# Side-chain replacements in an antibody Fv against CusF

The starting design was an antibody Fv modelled against the strands and neighboring loops of CusF, a cation efflux system protein from Pseudomonadota. All structures and binding changes came from a model's predictions of each interface, not from measurements.

Target sequence: MRKVPPFALAALLALASPAWAQSVKATVTKVDPAAGKVTLDHERIPKLDMDAMTMAYKVKDPAMLKDLKSGDKVEFDVDEAGGQYTVTQIQKAK

Starting design: VH: EVQLVESGGGLVQPGGSLRLSCAASGFTFSKDFMNWVRQAPGKGLEWVGQIGIKAAGYTTHYAESVKGRFTISRDDSKNSLYLQMNSLKTEDTAVYYCARQDPRRSRNFYWGQGTTVTVSS VL: DIVMTQTPLSLSVTPGQPASISCKSSQSLQSSFGINFLNWVLQKPGQSPQRLIYEASNRDSGVPDRFSGSGSGTDFTLKISRVEAEDVGVYYCMQSRVGYTFGQGTKLEIK

Modelled complex:
């Protein structure tokens, strides 16, 4: 069995990412580290066909919440994993 | 075309229990947040609680006045919303409405016609 | 919790005259992207509530253009440019930013 080289895997991921995936802008309104959730006042999320709203989301990894606080401006990505909306990336904006 | 029909209201004694149902049609029920709102005789509208969609973990939220006594649930396969009311008080006497909120279109917001709950000795 | 305060609590209006209802919230209803989660709801006598205005200023489908909403943040106004007999009922402002919260209602009567 042959392993795929790391740069070939990265190239496939890059090809899968770019065309339509934009990070969604939001303001953090609440962080709940114990529940692994963040509440986001966010713009429209095109890939979910979801209007702008404020909603609590689970995060993929609770460590993603470590440096977030209410009032932070962020960009995030969200997917439906296992039938639930899950934040897969979140980072502070400038 | 959009219809929300509440049922299960009636007369019940204080301390009793009652289960309300809301049958939905004309939209994709499983994609909408659902709410219960009530109105006591001669009073204003009061939000009771909300249940989210499956993708949001079916999370529930309740007004303080009903926490611990009322439970909201839904069955997406039957397009139905439920309100289980326990430990009823005379203050719970009201017309109960179900209401949908479509997260895909914040402007899509619809009310049912209501079902009457009377709590009295 | 967001508290919604309406004024006045009742209006008696001669047909053809304007009416105005104020609504104030204890917290901003405006999102980071400029959306105001403020709704106006009318309950006509003997009927279930119906929404008139969403996002502070947008009329729902079928709502006559004599109804207009304005305001942002914490201060909002519903205006009826010319009151008609079918406009009688109780008007509620309702925030939809965090759960729902209703104002106390404003009863509109003719005469």
């Amino acid at each position: 069995m042959r392993k795929v080289p790391p740069f070939a895997l990265a190239a496939l991921l890059a090809l899968a990412s770019p065309a339509w995936a934009q990070s969604v802008k939001a303001t953090v309104t609440k962080v709940d580290p114990a529940a692994g959730k963040v509440t986001l006042d966010h713009e429209r999320i095109p890939k979910l066909d979801m209007d702008a709203m404020t909603m609590a989301y689970k995060v993929k990894d609770p460590a993603m919440l470590k440096d977030l606080k209410s009032g932070d401006k962020v960009e995030f990505d969200v997917d439906e994993a296992g039938g639930q909306y899950t934040v897969t990336q979140i980072q502070k904006a400038k | 075309e959009v219809q929300l029909v509440e049922s299960g209201g009636g007369l019940v004694q204080p301390g009793g229990s009652l289960r309300l149902s809301c049958a939905a049609s004309g939209f994709t029920f499983s994609k909408d947040f659902m709410n219960w709102v009530r109105q006591a005789p001669g009073k204003g509208l009061e939000w009771v609680g909300q249940i989210g969609i499956k993708a949001a973990g079916y999370t529930t939220h309740y007004a303080e006045s009903v926490k611990g006594r009322f439970t909201i649930s839904r069955d997406d396969s039957k397009n139905s919303l439920y309100l289980q009311m326990n430990s009823l008080k005379t203050e719970d006497t009201a017309v109960y409405y179900c209401a949908r909120q479509d997260p895909r279109r914040s402007r899509n917001f619809y009310w049912g016609q209501g079902t009457t709950v009377t709590v009295s000795s | 919790d967001i508290v919604m305060t309406q004024t006045p609590l009742s209006l008696s209006v001669t047909p053809g005259q304007p009416a105005s209802i104020s609504c104030k919230s204890s917290q901003s209803l405006q999102s980071s992207f400029g959306i105001n989660f403020l709704n106006w709801v009318l309950q006509k006598p003997g009927q279930s509530p119906q929404r008139l205005i969403y996002e502070a200023s947008n009329r729902d489908s079928g709502v006559p253009d004599r109804f207009s909403g304005s305001g942002s943040g914490t201060d909002f106004t519903l205006k009826i440019s010319r009151v008609e007999a079918e406009d009688v009922g109780v008007y509620y402002c309702m925030q939809s930013r965090v759960g729902y919260t209703f104002g106390q209602g404003t009863k509109l009567e003719i005469k």

Residues are numbered sequentially along each chain. VH F33 and A56 lay against target M55, while VH I53 and A55 met target Y85. CDR-H3 ran along the target loop containing D49 and D51. VL F33 rested on target K25, A26, H42 and E43, VL S32 hydrogen-bonded to target T27 and D41, and VL R97 formed a salt bridge with that same aspartate.

Each design was built from and compared with the reference, the best design so far. Replacements were carried forward only when a design became the reference.

## VH S106->M and VL F37->W

VH S106, hydrogen-bonded to target D51, became methionine, and VL F37, which grazed target A52 and M53, became tryptophan. The pair was predicted to weaken binding.

Tryptophan packed more fully on both its neighbors, while methionine kept the backbone hydrogen bond but lost the serine's other one. That polar loss may have outweighed the added packing.

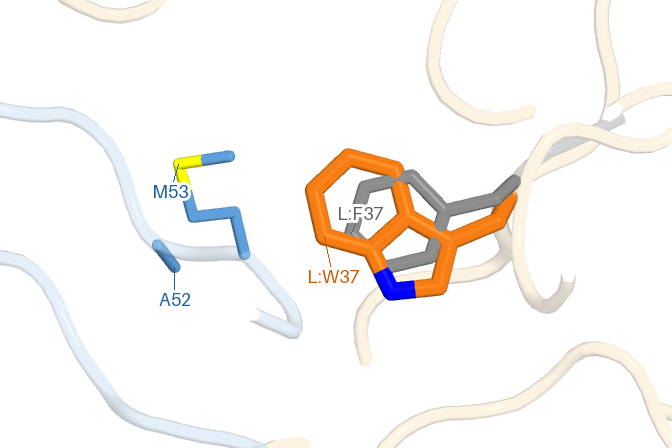
VL F37->W beside target A52 and M53, with the old side chain gray, the new one orange and target residues blue. Here and below, any dashes link polar atoms that lie close in one sampled model; the text goes by what most predictions agree on, which may be fewer bonds.

## VH R104->Y and VL S31->N

Tyrosine replaced VH R104, which leaned on target D49, and asparagine replaced VL S31, at the edge of target D41. Predicted binding was weaker.

The complex could not be modelled reliably. Removing a positive charge beside an acidic loop is one possible cause.

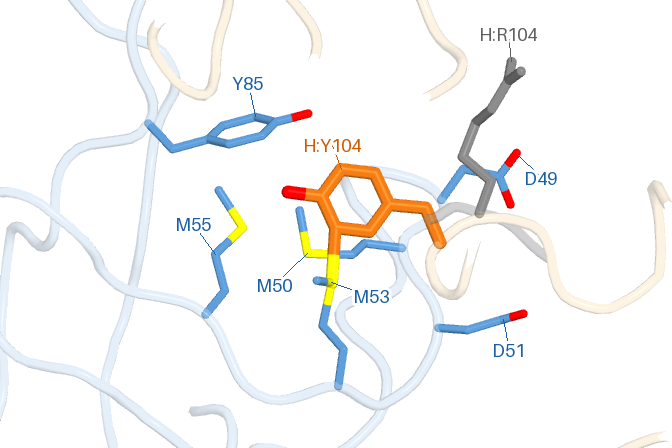
VH R104->Y near target D49, M50 and D51.

## VH A55->P

VH A55 touched target Y85 and shared a backbone hydrogen bond with it. Proline here was predicted to strengthen binding, and this design became the reference.

Both interactions survived, and the ring also reached target E80. Proline restricts backbone motion, so it may have steadied CDR-H2 in a suitable shape.

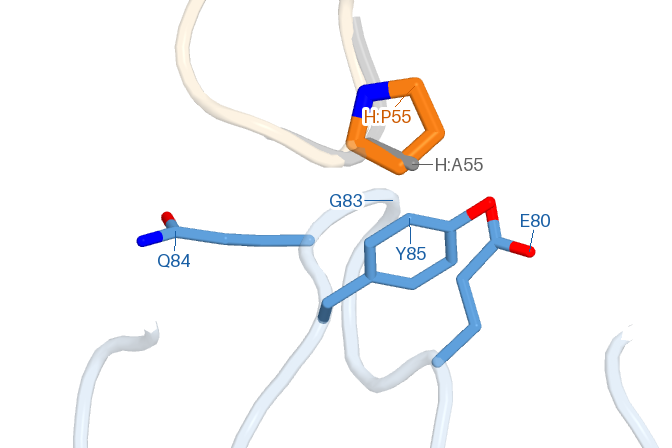
VH A55->P with target E80, G83, Q84 and Y85.

## VH R105->E and VL R97->N

Glutamate replaced VH R105, which paired with target D49 but sat near the like-charged target R44. Asparagine replaced VL R97, the partner of target D41. Together they were predicted to impair binding.

Both salt bridges vanished, leaving VH E105 just brushing target D51 and VL N97 just brushing target T54. Any relief from repulsion apparently failed to repay the lost ion pairs.

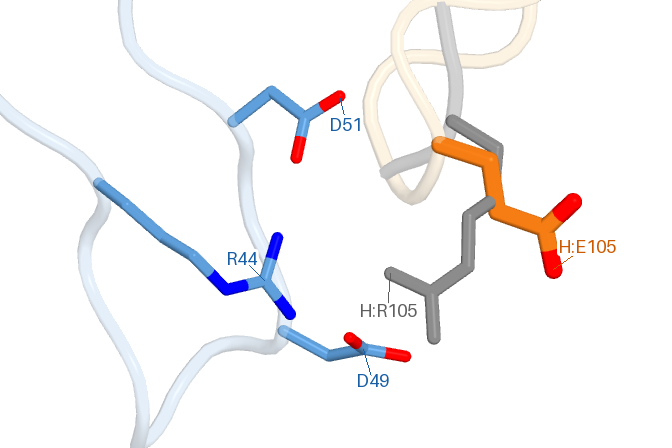
VH R105->E among target R44, D49 and D51.

## VH A56->M and VH R105->Y

VH A56, against target M55, became methionine, while VH R105, between target R44 and D49, became tyrosine. The combination was predicted to be harmless but no real help, so the reference stayed.

Methionine spanned target M55, Y57 and Y85, and VH R104 gained a backbone hydrogen bond to target R44. However, the salt bridge was gone, as was the contact between VH P55 and target E80. Gains and losses may have cancelled.

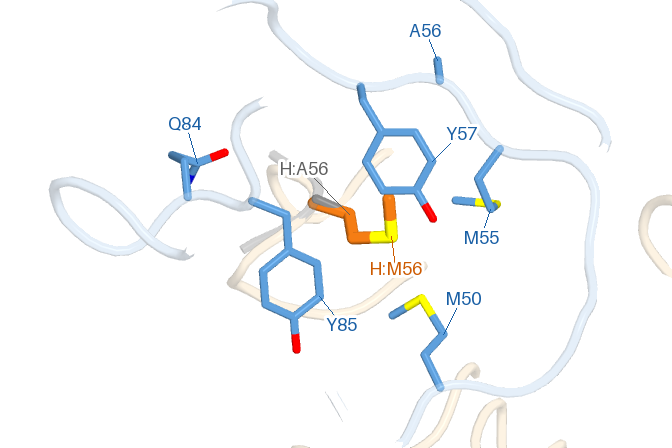
VH A56->M facing target M50, M55, Y57 and Y85.

## VH K54->L

VH K54 made only glancing contact with target G83. Replacing it with leucine was predicted to be harmful.

Leucine skimmed target G83 and Q84, a difference too small to explain the result.

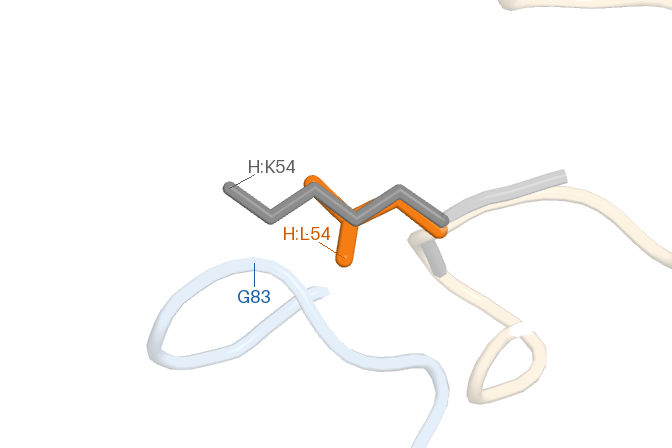
VH K54->L next to target G83.

## VH P55->L and VL F33->Y

Leucine replaced VH P55, on target E80 and Y85, and tyrosine replaced VL F33, on target K25, A26, H42 and E43. This design had weaker predicted binding.

Leucine kept the proline's contacts and added target Q84, but tyrosine lost its packing on target H42 and E43. The extra hydroxyl may have displaced the ring, or CDR-H2 may have loosened without proline.

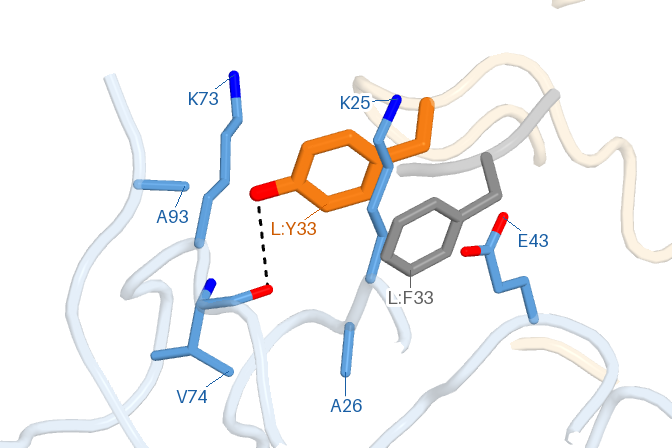
VL F33->Y near target K25, A26 and E43, with the old binder laid onto the new pose.

## VH F33->M and VL F37->D

VH F33, packed against target M55, became methionine, and VL F37, lightly touching target A52 and M53, became aspartate. The replacements were predicted to impair binding.

VH M33 settled on target M53 instead, and the aspartate found no lasting partner. Aromatic rings probably suited this methionine-rich surface better than a flexible chain and a charge.

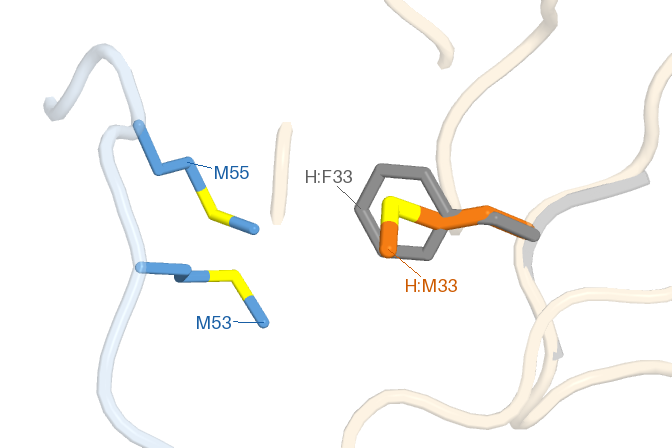
VH F33->M with target M53 and M55.

## VL F33->M

The ring of VL F33, covering target K25, A26, H42 and E43, was exchanged for methionine. Predicted binding was far weaker.

No dependable pose emerged. Since methionine is also hydrophobic, this single replacement suggests that the ring's flat, rigid shape mattered.

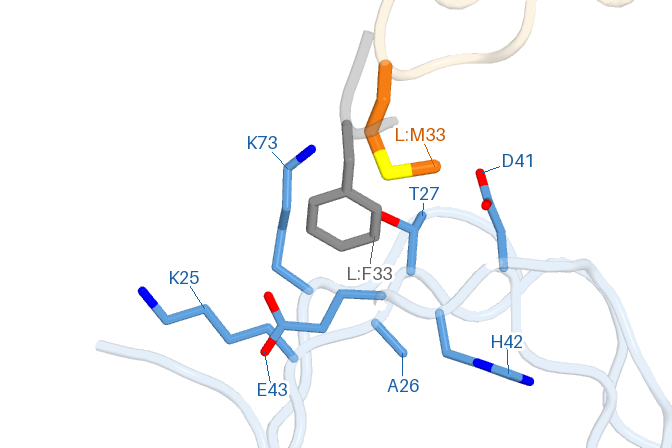
VL F33->M laid onto the earlier design's pose, near target K25, A26, H42 and E43.

## VH P103->Y and VL F37->Y

Tyrosines replaced VH P103, whose backbone hydrogen-bonded to that of target D51, and VL F37, on the fringe of target A52 and M53. They were predicted to weaken binding greatly.

The Fv's placement became uncertain. Losing proline may have reshaped CDR-H3, although neither replacement was tested alone.

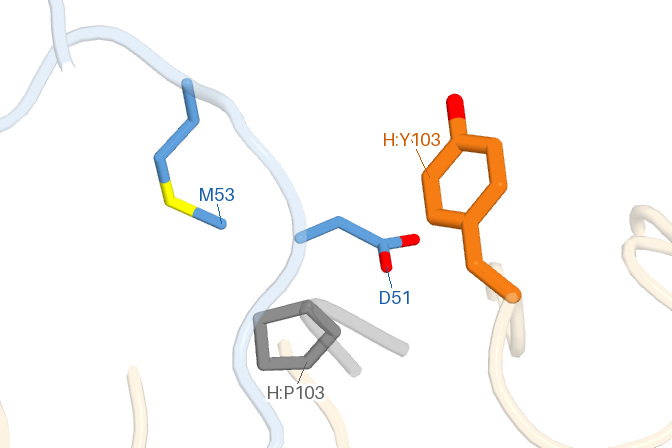
VH P103->Y laid onto the earlier design's pose, beside target D51 and M53.

## VH R104->N

VH R104, resting on target D49, was shortened to asparagine. This was predicted to be harmful.

Asparagine still touched the aspartate, and contacts even formed elsewhere with target D51 and A52. The loss may therefore reflect arginine's longer-range attraction to the acidic loop.

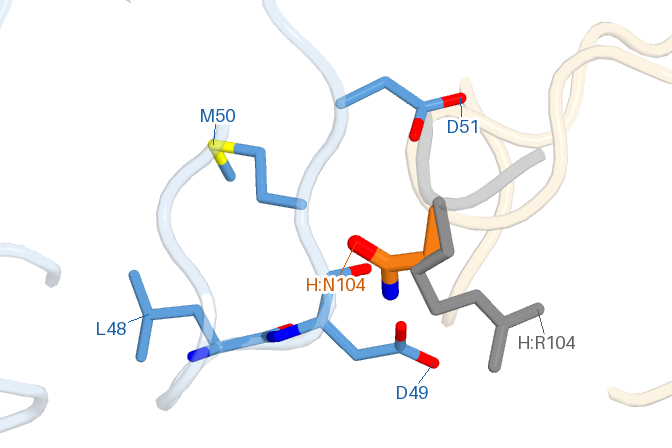
VH R104->N along target L48, D49, M50 and D51.

## VH A56->F

VH A56, whose methyl group packed only on target M55, became phenylalanine. Predicted binding was far stronger, making this design the reference.

The ring contacted target M50, M55, Y57 and Y85, although VH P55 let go of target E80. Aromatic rings pair well with methionines and tyrosines, and this one probably filled a hydrophobic space that alanine had left open.

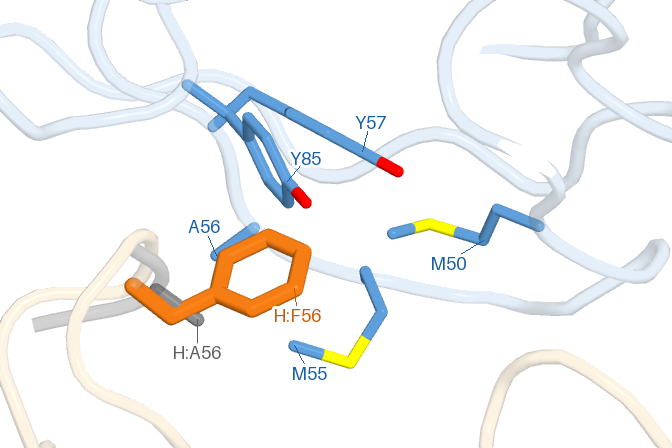
VH A56->F among target M50, M55, Y57 and Y85.

## VH F33->Y

Tyrosine replaced VH F33, adding a hydroxyl to the ring on target M55. It was predicted to impair binding severely.

The ring still met that methionine, so the contacts offer little explanation. Perhaps the hydroxyl was crowded, or buried without a hydrogen-bond partner.

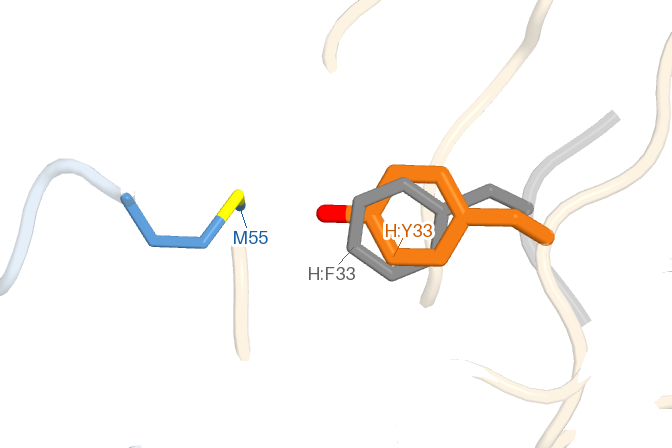
VH F33->Y against target M55.

## VH F56->V and VH G57->P

Valine replaced VH F56, nestled among target M50, M55, Y57 and Y85, and proline replaced VH G57, which grazed target Q84. The pair was predicted to be very harmful.

The new contacts could not be assigned with confidence. Valine was probably too short to stand in for the ring, and proline may have forbidden a backbone shape that glycine allowed.

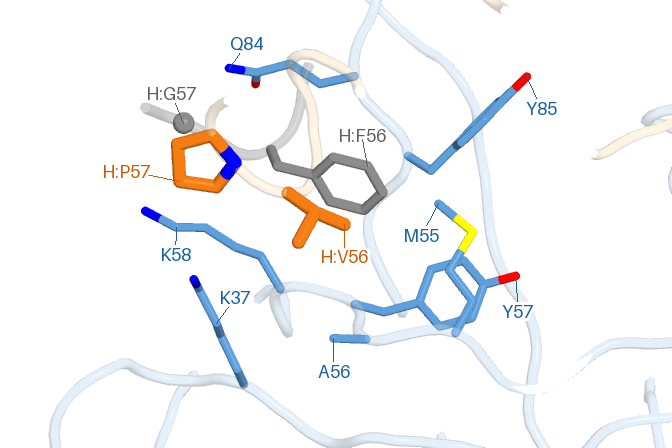
VH F56->V and G57->P near target M55, Y57, Q84 and Y85.

## VH K54->S and VH F56->L

VH K54, skimming target G83 and Q84, became serine, while VH F56, in the target's methionine and tyrosine cluster, became leucine. Predicted binding weakened.

Leucine held target M55, Y57 and Y85 but missed M50, and serine only brushed target G83. Leucine's shorter reach is a plausible cause, though losing the lysine may also have contributed.

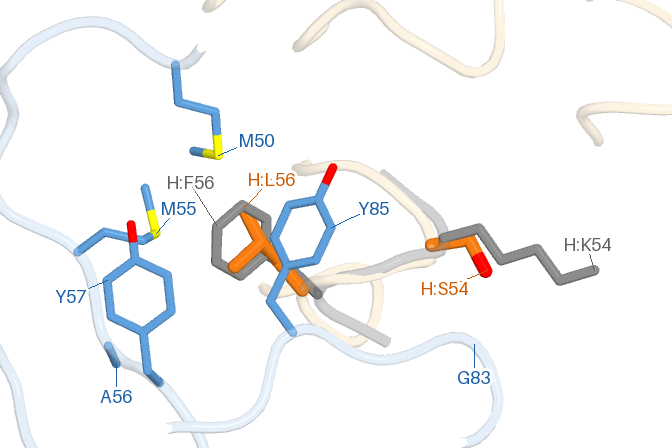
VH F56->L and K54->S with target M50, M55, Y57, G83 and Y85.

## VH F33->I and VH S106->D

Isoleucine replaced VH F33 on target M55, and aspartate replaced VH S106, which made a backbone hydrogen bond to target D51. The result was much weaker predicted binding.

Isoleucine had no stable hold on the target. Aspartate kept the hydrogen bond but put two acids together, so lost packing and repulsion were both likely costs.

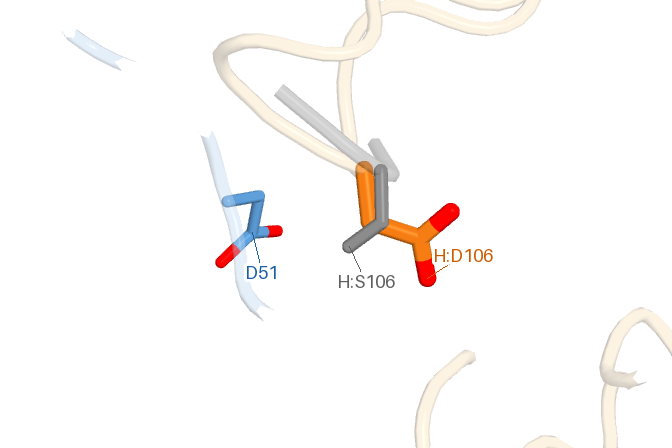
VH S106->D beside target D51.

## VL S31->F

VL S31, in marginal contact with target D41, was enlarged to phenylalanine. The replacement was predicted to weaken binding.

The ring packed on that aspartate, but neighboring VL S32 lost a hydrogen bond to it. Nonpolar contact was probably a poor trade beside a carboxylate.

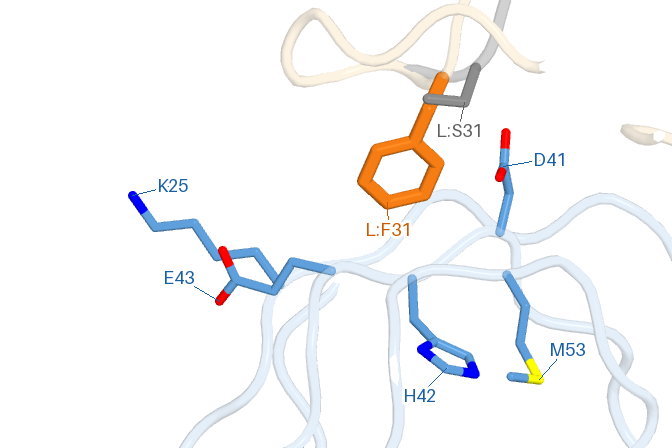
VL S31->F near target K25, D41, H42 and E43.

## VH G52->L and VL G99->L

Leucines replaced VH G52 and VL G99, neither of which touched the target consistently. The pair was predicted to improve binding, and the design became the reference.

VH L52 only grazed target M55, and VL L99 made no lasting target contact, so direct packing hardly explains the gain. Either leucine might have supported the binding loops from within the Fv.

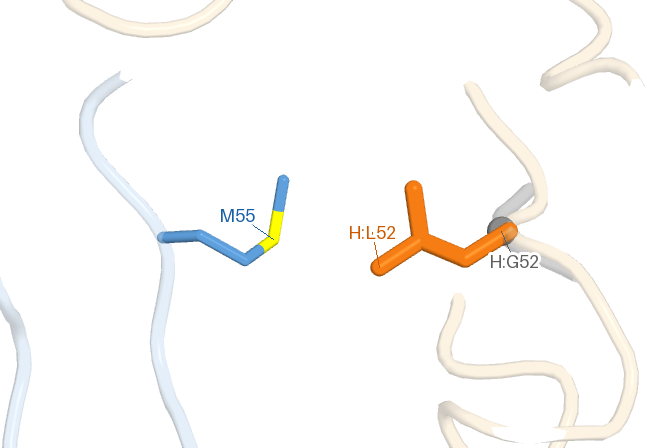
VH G52->L near target M55.

## The design with VH G52->L, A55->P, A56->F and VL G99->L

This last reference was the best design overall, with a confidently modelled interface and far stronger predicted binding than the start.

Final design: VH: EVQLVESGGGLVQPGGSLRLSCAASGFTFSKDFMNWVRQAPGKGLEWVGQILIKPFGYTTHYAESVKGRFTISRDDSKNSLYLQMNSLKTEDTAVYYCARQDPRRSRNFYWGQGTTVTVSS VL: DIVMTQTPLSLSVTPGQPASISCKSSQSLQSSFGINFLNWVLQKPGQSPQRLIYEASNRDSGVPDRFSGSGSGTDFTLKISRVEAEDVGVYYCMQSRVLYTFGQGTKLEIK

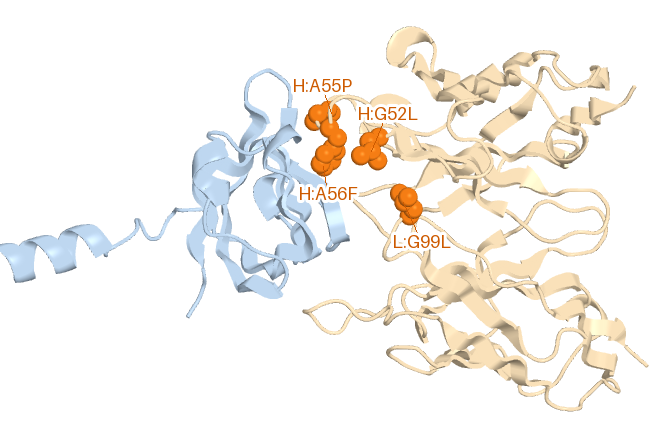
The final complex, with CusF pale blue, the Fv pale orange and side chains that differ from the start as orange spheres.

## What CusF wants from a binder

The predictions favored three phenylalanines: VH F56 among target M50, M55, Y57 and Y85, VH F33 on target M55, and VL F33 across target K25, A26, H42 and E43. Even conservative replacements, tyrosine at VH 33 or methionine at VL 33, carried large predicted penalties. Proline was favored at VH 55, beside target Y85, and leucines at VH 52 and VL 99 were favored as a pair.

Around the target's acids, the preferred designs kept positive or hydrogen-bonding partners: VH R104 and R105 at target D49, backbone bonds from VH P103 and S106 to target D51, and VL S32 and R97 at target D41. The predictions argued against removing those arginines, crowding VL 31 with a ring or putting leucine at VH 54. Designs that added acids to CDR-H3 or replaced VL F37 also fared worse, though always alongside another replacement.